A Nanobody Against a Putative Pre-16S rRNA Nuclease

A phenylalanine, set beside a proline in a loop, marks the site considered here on a putative pre-16S rRNA nuclease from Bacillota. The binder was a 112-residue nanobody. All structures and binding effects below were computed, and none was measured.

Target sequence: MEKRIIAFDIGDKRVGVAVSDPFNTFALPASTFFRTKNAEEDAEKLAALAREKEAGLIVCGLPFNFDGSESAQTIKTKKFAQLLEARTELPVVFEDERFTTMEAERVLISGGVRRENRKQSIDSIAASYILEGYLNKRNKGANQ

Starting nanobody: EVQLVESGGGLVQAGGSLRLSCVASGITISDHTMAWYRQPPGNERDWVATIFGGWLRYADSVKGRFTVSRDNAKNTLYLQMNSLEPEDTATYYCWDFDNDIWGQGTLVTVSS

Predicted complex (target, then binder):
Amino acid sequence: MEKRIIAFDIGDKRVGVAVSDPFNTFALPASTFFRTKNAEEDAEKLAALAREKEAGLIVCGLPFNFDGSESAQTIKTKKFAQLLEARTELPVVFEDERFTTMEAERVLISGGVRRENRKQSIDSIAASYILEGYLNKRNKGANQ
Amino acid sequence: EVQLVESGGGLVQAGGSLRLSCVASGITISDHTMAWYRQPPGNERDWVATIFGGWLRYADSVKGRFTVSRDNAKNTLYLQMNSLEPEDTATYYCWDFDNDIWGQGTLVTVSS
Repeated sequence: MEKRIIAFDIGDKRVGVAVSDPFNTFALPASTFFRTKNAEEDAEKLAALAREKEAGLIVCGLPFNFDGSESAQTIKTKKFAQLLEARTELPVVFEDERFTTMEAERVLISGGVRRENRKQSIDSIAASYILEGYLNKRNKGANQ
Repeated sequence: EVQLVESGGGLVQAGGSLRLSCVASGITISDHTMAWYRQPPGNERDWVATIFGGWLRYADSVKGRFTVSRDNAKNTLYLQMNSLEPEDTATYYCWDFDNDIWGQGTLVTVSS
């Protein structure tokens, strides 16, 4: 039985969370995690979420510069991913997020999501685009 | 207890239309990520459409023909299926992603 795939869009204040469907074919926005001042505590709570969703793989968005070089945020993301890997004992893979769209906010406004909930929804939808990118590559590679 | 009950399936000729309903209890569907799946006879369950607030996603095979929507007052999720093809023949399921709960399904048969 294949385990689910969980994705994190790791930011300074918030982490967007997405999970694959039970058949690992489509990415679903799951939640937004609000970070604390303690990265170790944050990683433990996200590890607990990964276990709750029965994940077997973690995908993290990696915010490269547009030219593909690493930024300060890239380094922060890799460091936090190491904490996640340690707490979950799951493989962590990275997905380039340079070209994710800002469409999530526009869609939520047009769909009538209340303003107080839109920021939570934006992060989880952005995470779902990261996971979708991984799933598309995985499925394409499987066809080779 | 969360329950999802699909209805509206039946026999329809190719080119026809059906609207499926999924009535939810134990949750408020506008707060959840909800999806439609389908299982063609003898095949695996395939994703059809997802809705969360204004965020809508459709499988390529149904884009432009199917529309997911909801009526919050009735706590009901809908799938409007137009221009139906025999390949759309399947049992259609409503799914609550947040609770990982499925409905019993409703059968749609599209005759040529």

Residues are numbered sequentially along each chain, not by an antibody convention. Each design was compared with the parent sequence, meaning the best one up to that point. The starting nanobody could not be placed on the target with confidence.

1. When Phe97→Asn was modeled in CDR3, the complex with the target was stabilized. A defined binding mode emerged, with Asn97 against the target's Leu28 and hydrogen bonded to its Arg4 and Pro29 backbone. A compact amide apparently suited this partly polar spot better than a phenyl ring. The edit was carried forward.

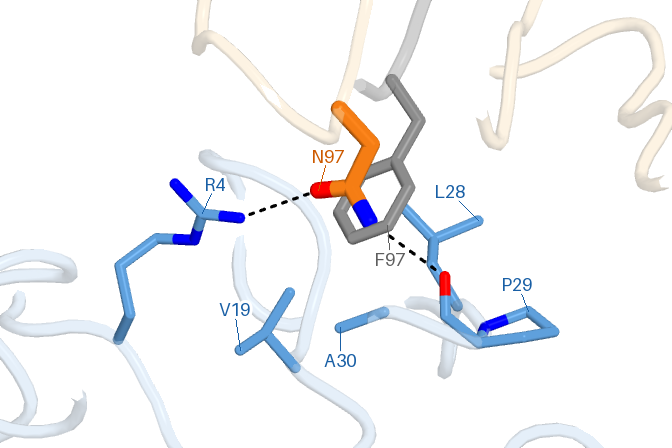
Phe97→Asn near target Arg4, Leu28 and Pro29, with the old side chain gray, the new one orange and target residues blue. Here and below, any dashes link polar atoms that lie close in one sampled model; the text goes by what most predictions agree on, which may be fewer bonds.

2. Adding Trp55→Tyr/Asp98→Phe was predicted to make binding weaker. In CDR2, Trp55 had lain against the target's Pro29, Val107, Ile125 and Tyr129, hydrogen bonding to the last. In CDR3, the Asp98 backbone had bonded to target Lys53. The variant had no reliable placement, and either edit could have been responsible.

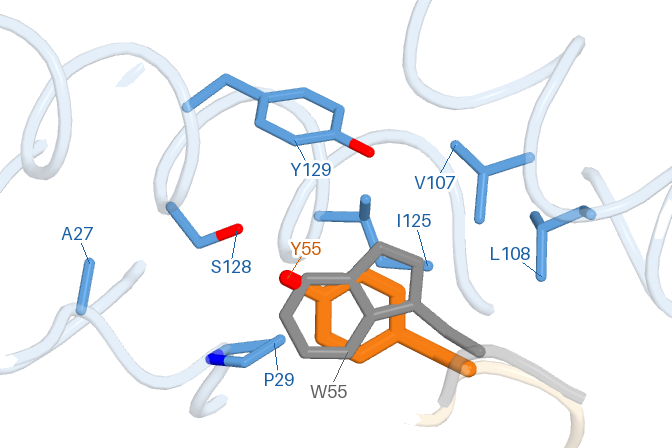
Trp55→Tyr among target Pro29, Val107, Ile125 and Tyr129.

3. The Asn97→Met variant probably bound much less strongly, according to the prediction. Its position on the target became uncertain. Methionine's long, flexible side chain could not reproduce the amide's hydrogen bonds and may have fitted poorly beside target Leu28.

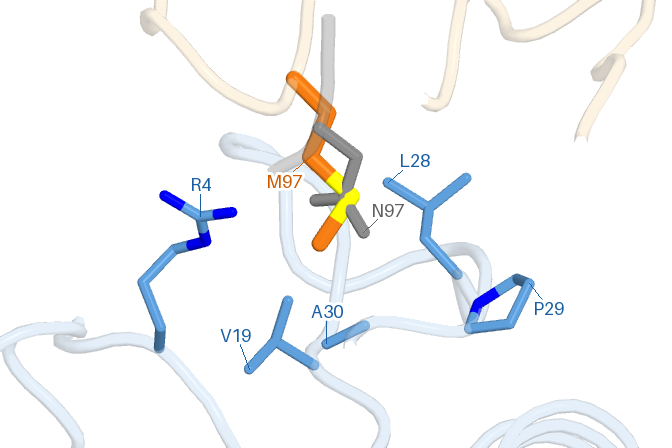
Asn97→Met near target Arg4, Leu28 and Pro29.

4. For Arg57→Tyr/Asp98→Ser, the computed result was far worse binding. Arg57 of CDR2 had formed a salt bridge with target Glu132, which neutral tyrosine could not replace. No dependable complex emerged, and the share due to Ser98 was unknown.

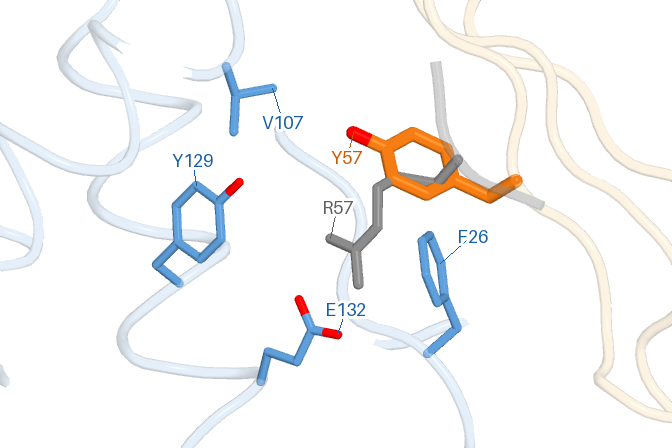
Arg57→Tyr near target Tyr129 and Glu132.

5. With Thr33→Leu/Asp98→Lys, predicted binding was poorer. Thr33 of CDR1 had touched the target's Leu28 and hydrogen bonded to its Pro29 backbone. Leucine added bulk and lacked the hydroxyl, while the second edit reversed a charge near target Lys53. The resulting placement was too uncertain to interpret.

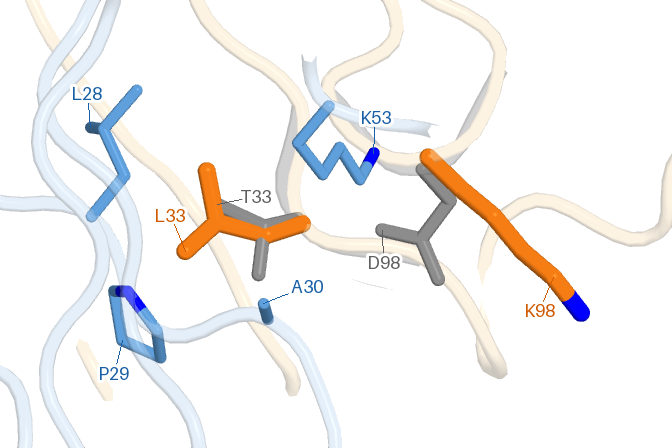
Thr33→Leu/Asp98→Lys, laid onto the parent's pose, near target Leu28, Pro29 and Lys53.

6. With Gly54→Ala/Arg57→Leu engineered into CDR2, the target was expected to find the nanobody a looser partner. Gly54 had only grazed the target's Leu108, Gly111 and Val113. Leucine could not keep the salt bridge to target Glu132, a plausible cost, but the variant did not settle into a trustworthy pose.

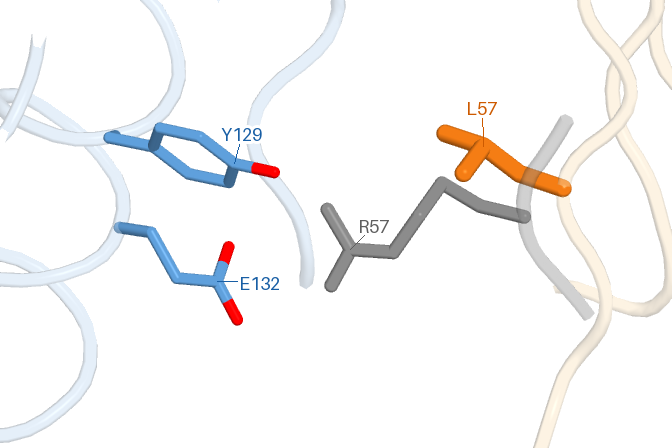
Arg57→Leu near target Tyr129 and Glu132.

7. When Trp55→Met was modeled alone, the complex was destabilized. Methionine still reached the target's Val107 and Ile125 but lost Pro29 and Tyr129, including the hydrogen bond. The binder's Thr33, Thr50 and Phe52 also lost interactions, suggesting that the broad, rigid indole had seated its neighbors too.

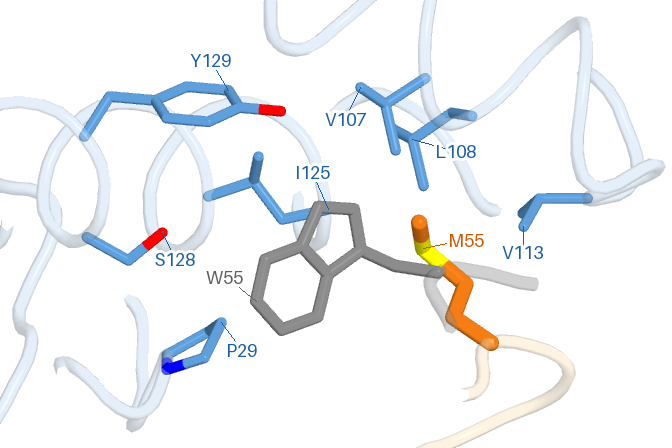
Trp55→Met among target Pro29, Val107, Ile125 and Tyr129.

8. Adding Trp55→Leu/Arg57→Phe was expected to weaken binding. Both replacements were hydrophobic, so neither could supply the hydrogen bond to target Tyr129 or the salt bridge to target Glu132. No convincing binding mode was found.

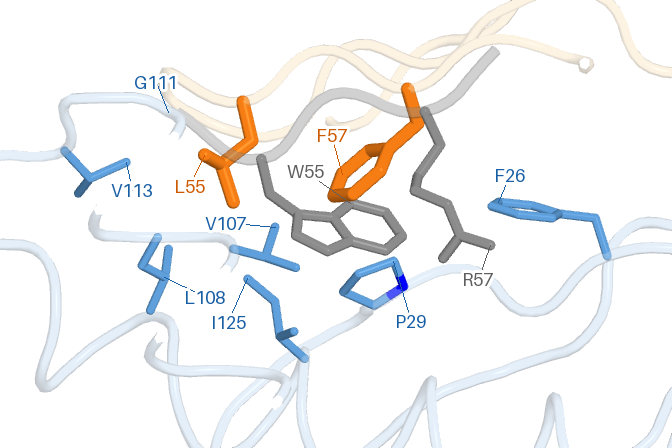
Trp55→Leu/Arg57→Phe near target Phe26, Pro29, Val107 and Ile125.

9. The Gly53→Ile/Asn99→Thr variant probably bound more strongly, by the same prediction. Neither original residue had touched the target consistently. Ile53 of CDR2 now rested against target Val113, while Thr99 of CDR3 remained unengaged. The new hydrophobic contact was the likelier explanation, although it was not isolated. Both edits entered the parent sequence.

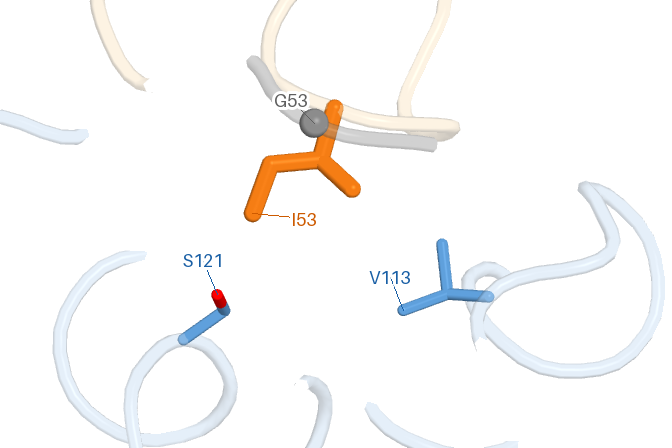
Gly53→Ile near target Val113 and Ser121.

10. For Trp95→Tyr/Asn97→Leu in CDR3, the computed result was better binding. Tyr95 kept the target's Pro22, gave up Leu28 and hydrogen bonded to Arg4. Leu97 shed the amide's bonds but covered the target's Leu28 and Ala30, retaining a backbone bond to Lys53. The binder's Asp100 also gained a salt bridge to that lysine. Leucine, shaped much like asparagine, may have fitted where phenylalanine and methionine had not. Both edits were kept.

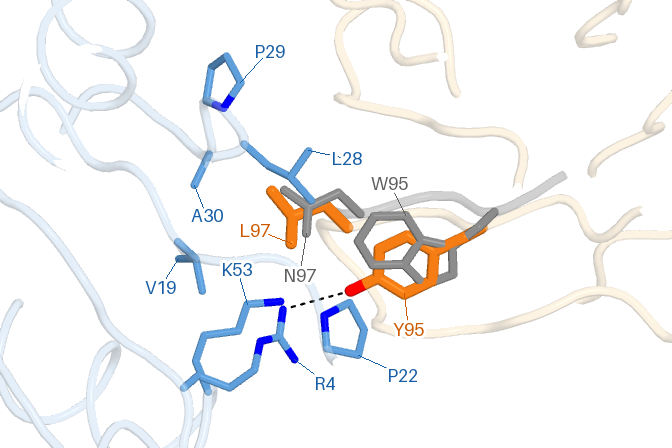
Trp95→Tyr/Asn97→Leu near target Arg4, Pro22, Leu28, Ala30 and Lys53.

11. With Thr33→Val/Gly54→Ala, binding was predicted to be poorer. Valine preserved threonine's contacts with the target's Leu28 and Pro29, but not the hydrogen bond to the Pro29 backbone. Ala54 settled against target Gly111. The binder's Leu97 gained target Val19, while it and Asp98 lost their backbone bonds to target Lys53, suggesting that CDR3 had shifted.

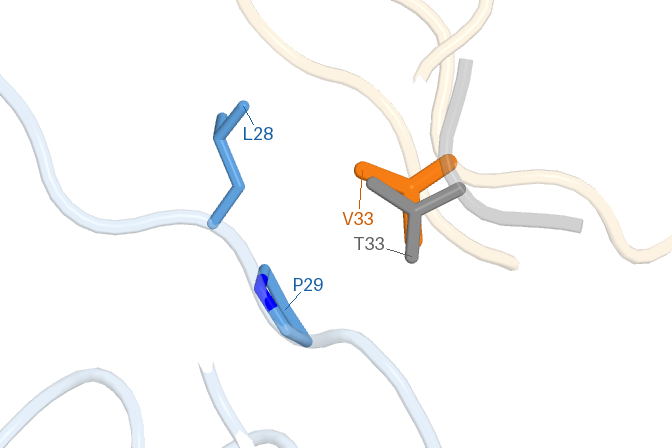
Thr33→Val beside target Leu28 and Pro29.

12. With Leu97→Tyr/Asp98→Tyr built in, the modeled nanobody was a far looser partner. Tyr97 kept target Leu28 but lost Ala30, and neither tyrosine retained the backbone bond to target Lys53. The binder's Thr33 and Trp102 lost their packing with the target's Pro29 and Pro22, respectively. The rings may have been too bulky to let the loop lie close.

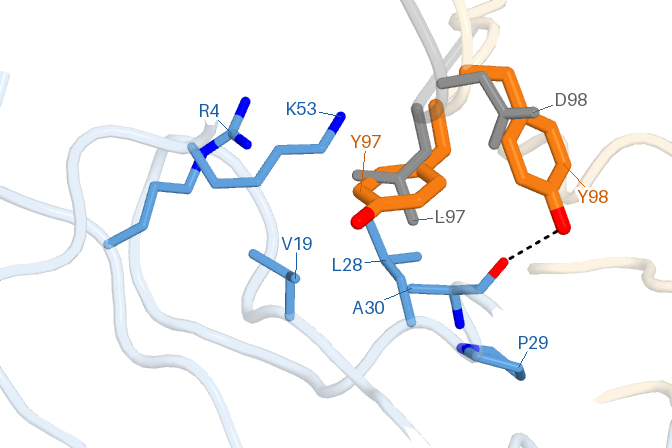
Leu97→Tyr/Asp98→Tyr near target Leu28, Ala30 and Lys53.

13. When Tyr95→Trp/Asp98→Lys was modeled, the complex was stabilized. The restored tryptophan gave up the hydrogen bond to target Arg4 but covered Leu28 again, along with Pro22. Lys98 made the same backbone bond to target Lys53 as aspartate had, so the contacts did not explain any benefit from the charge reversal. Both edits joined the parent sequence.

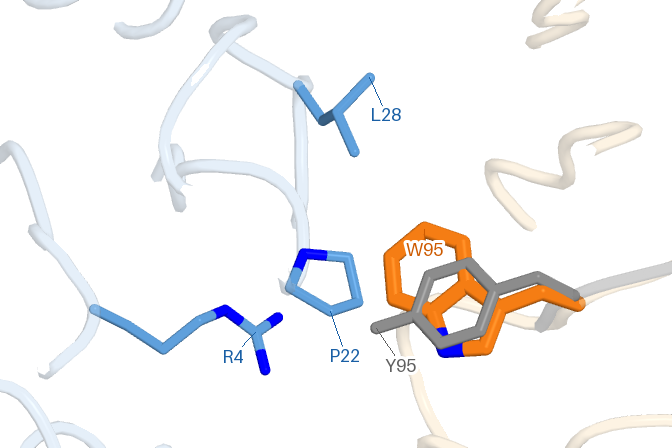
Tyr95→Trp near target Arg4, Pro22 and Leu28.

14. Adding Ile53→Met/Asp100→Arg was predicted to make binding much weaker. Met53 left the target's Val113 and merely brushed Asn117 and Ser121. In CDR3, Asp100 had formed salt bridges with the target's Arg4 and Lys53. Arginine instead bonded to the target's Glu52 backbone and brought a like charge near Lys53, probably a repulsive arrangement. The backbone bonds from the binder's Leu97 and Lys98 also disappeared.

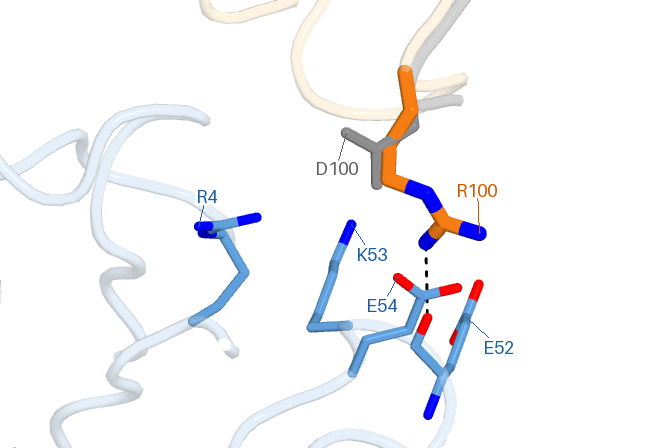
Asp100→Arg near target Arg4, Glu52 and Lys53.

15. The Thr50→Leu/Asp100→Tyr variant probably bound far less strongly, as computed. In CDR2, Leu50 touched target Leu28 as threonine had. Tyr100 lay against target Lys53 and bonded to its backbone, but the salt bridges were gone. Together with the previous design, this suggested that negative charge mattered here.

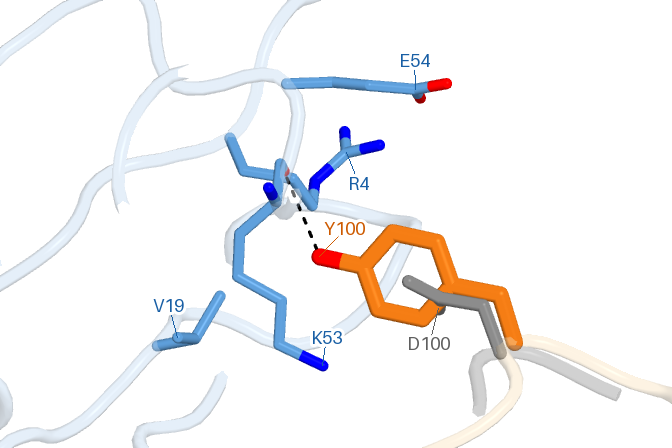
Asp100→Tyr near target Arg4 and Lys53.

16. For Thr33→Val/Lys98→Asn, the predicted result was much worse binding. Valine again kept the packing but lost the hydrogen bond to target Pro29, and Asn98 made only glancing contact with target Lys53. The binder's Leu97 exchanged target Leu28 for Val19, and Asp100 lost its salt bridge to Lys53. Both Val33 designs thus showed a loosened CDR3, though each carried another edit.

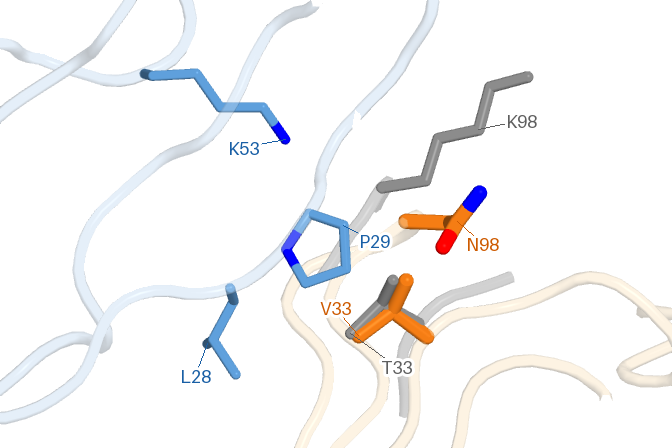
Thr33→Val/Lys98→Asn near target Leu28, Pro29 and Lys53.

17. With Phe52→Trp/Leu97→Arg, binding was expected to be far poorer. Trp52 of CDR2 kept phenylalanine's contacts with the target's Pro29, Ser121 and Ile125. Arg97 retained target Leu28 and bonded to the Pro29 backbone, but lost Ala30 and Lys53. The binder's Thr33 disengaged, while Thr50, Trp55 and Arg57 picked up target Phe26. The long arginine may have displaced Thr33 and tilted the binder.

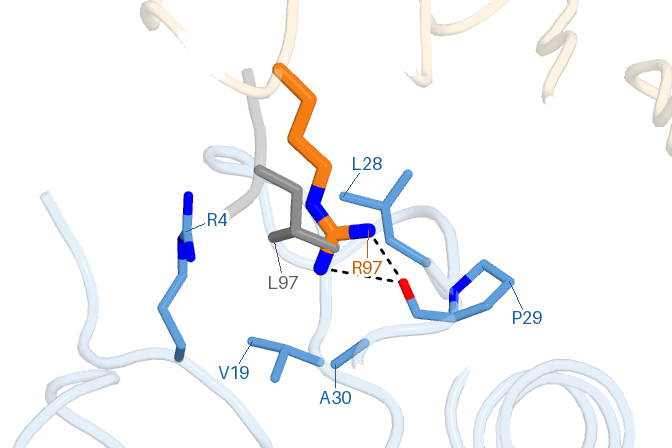
Leu97→Arg near target Arg4, Leu28, Pro29 and Ala30.

Design 13 was the best overall. It differed from the start by Gly53→Ile/Phe97→Leu/Asp98→Lys/Asn99→Thr, had a confidently modeled interface and was predicted to bind far better.

Final nanobody: EVQLVESGGGLVQAGGSLRLSCVASGITISDHTMAWYRQPPGNERDWVATIFIGWLRYADSVKGRFTVSRDNAKNTLYLQMNSLEPEDTATYYCWDLKTDIWGQGTLVTVSS

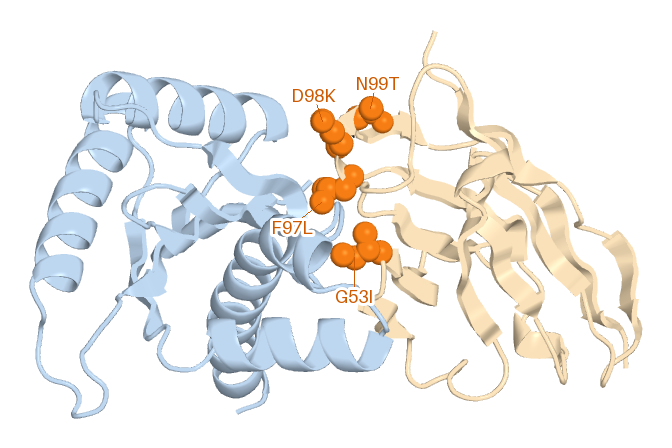
The final complex, with the target pale blue, the binder pale orange and side chains that differ from the start as orange spheres.

The predictions favored a binder that covered the target's Leu28 and Pro29, using Trp95, Thr50, Phe52, a compact residue at 97 such as leucine, and a threonine at 33 able to bond to the backbone. Against the target's helices they favored Trp55, spanning Val107, Ile125 and Tyr129, with Ile53 nearby on target Val113. Arg57, which ended up hydrogen bonded to target Tyr129, was best left in place. The target's Arg4 and Lys53 called for an acid at binder position 100, with the backbone of residues 97 and 98 close to that lysine. Framework residues Tyr37, Arg45, Trp47 and Trp102, never varied, engaged the target loop bearing Asp21, Pro22, Phe23 and Phe26.

The predictions disfavored a smaller side chain at binder position 55 and a long or aromatic one at 97. On the evidence of paired edits only, they also disfavored losing the hydroxyl at 33, the arginine at 57 or the negative charge at 100.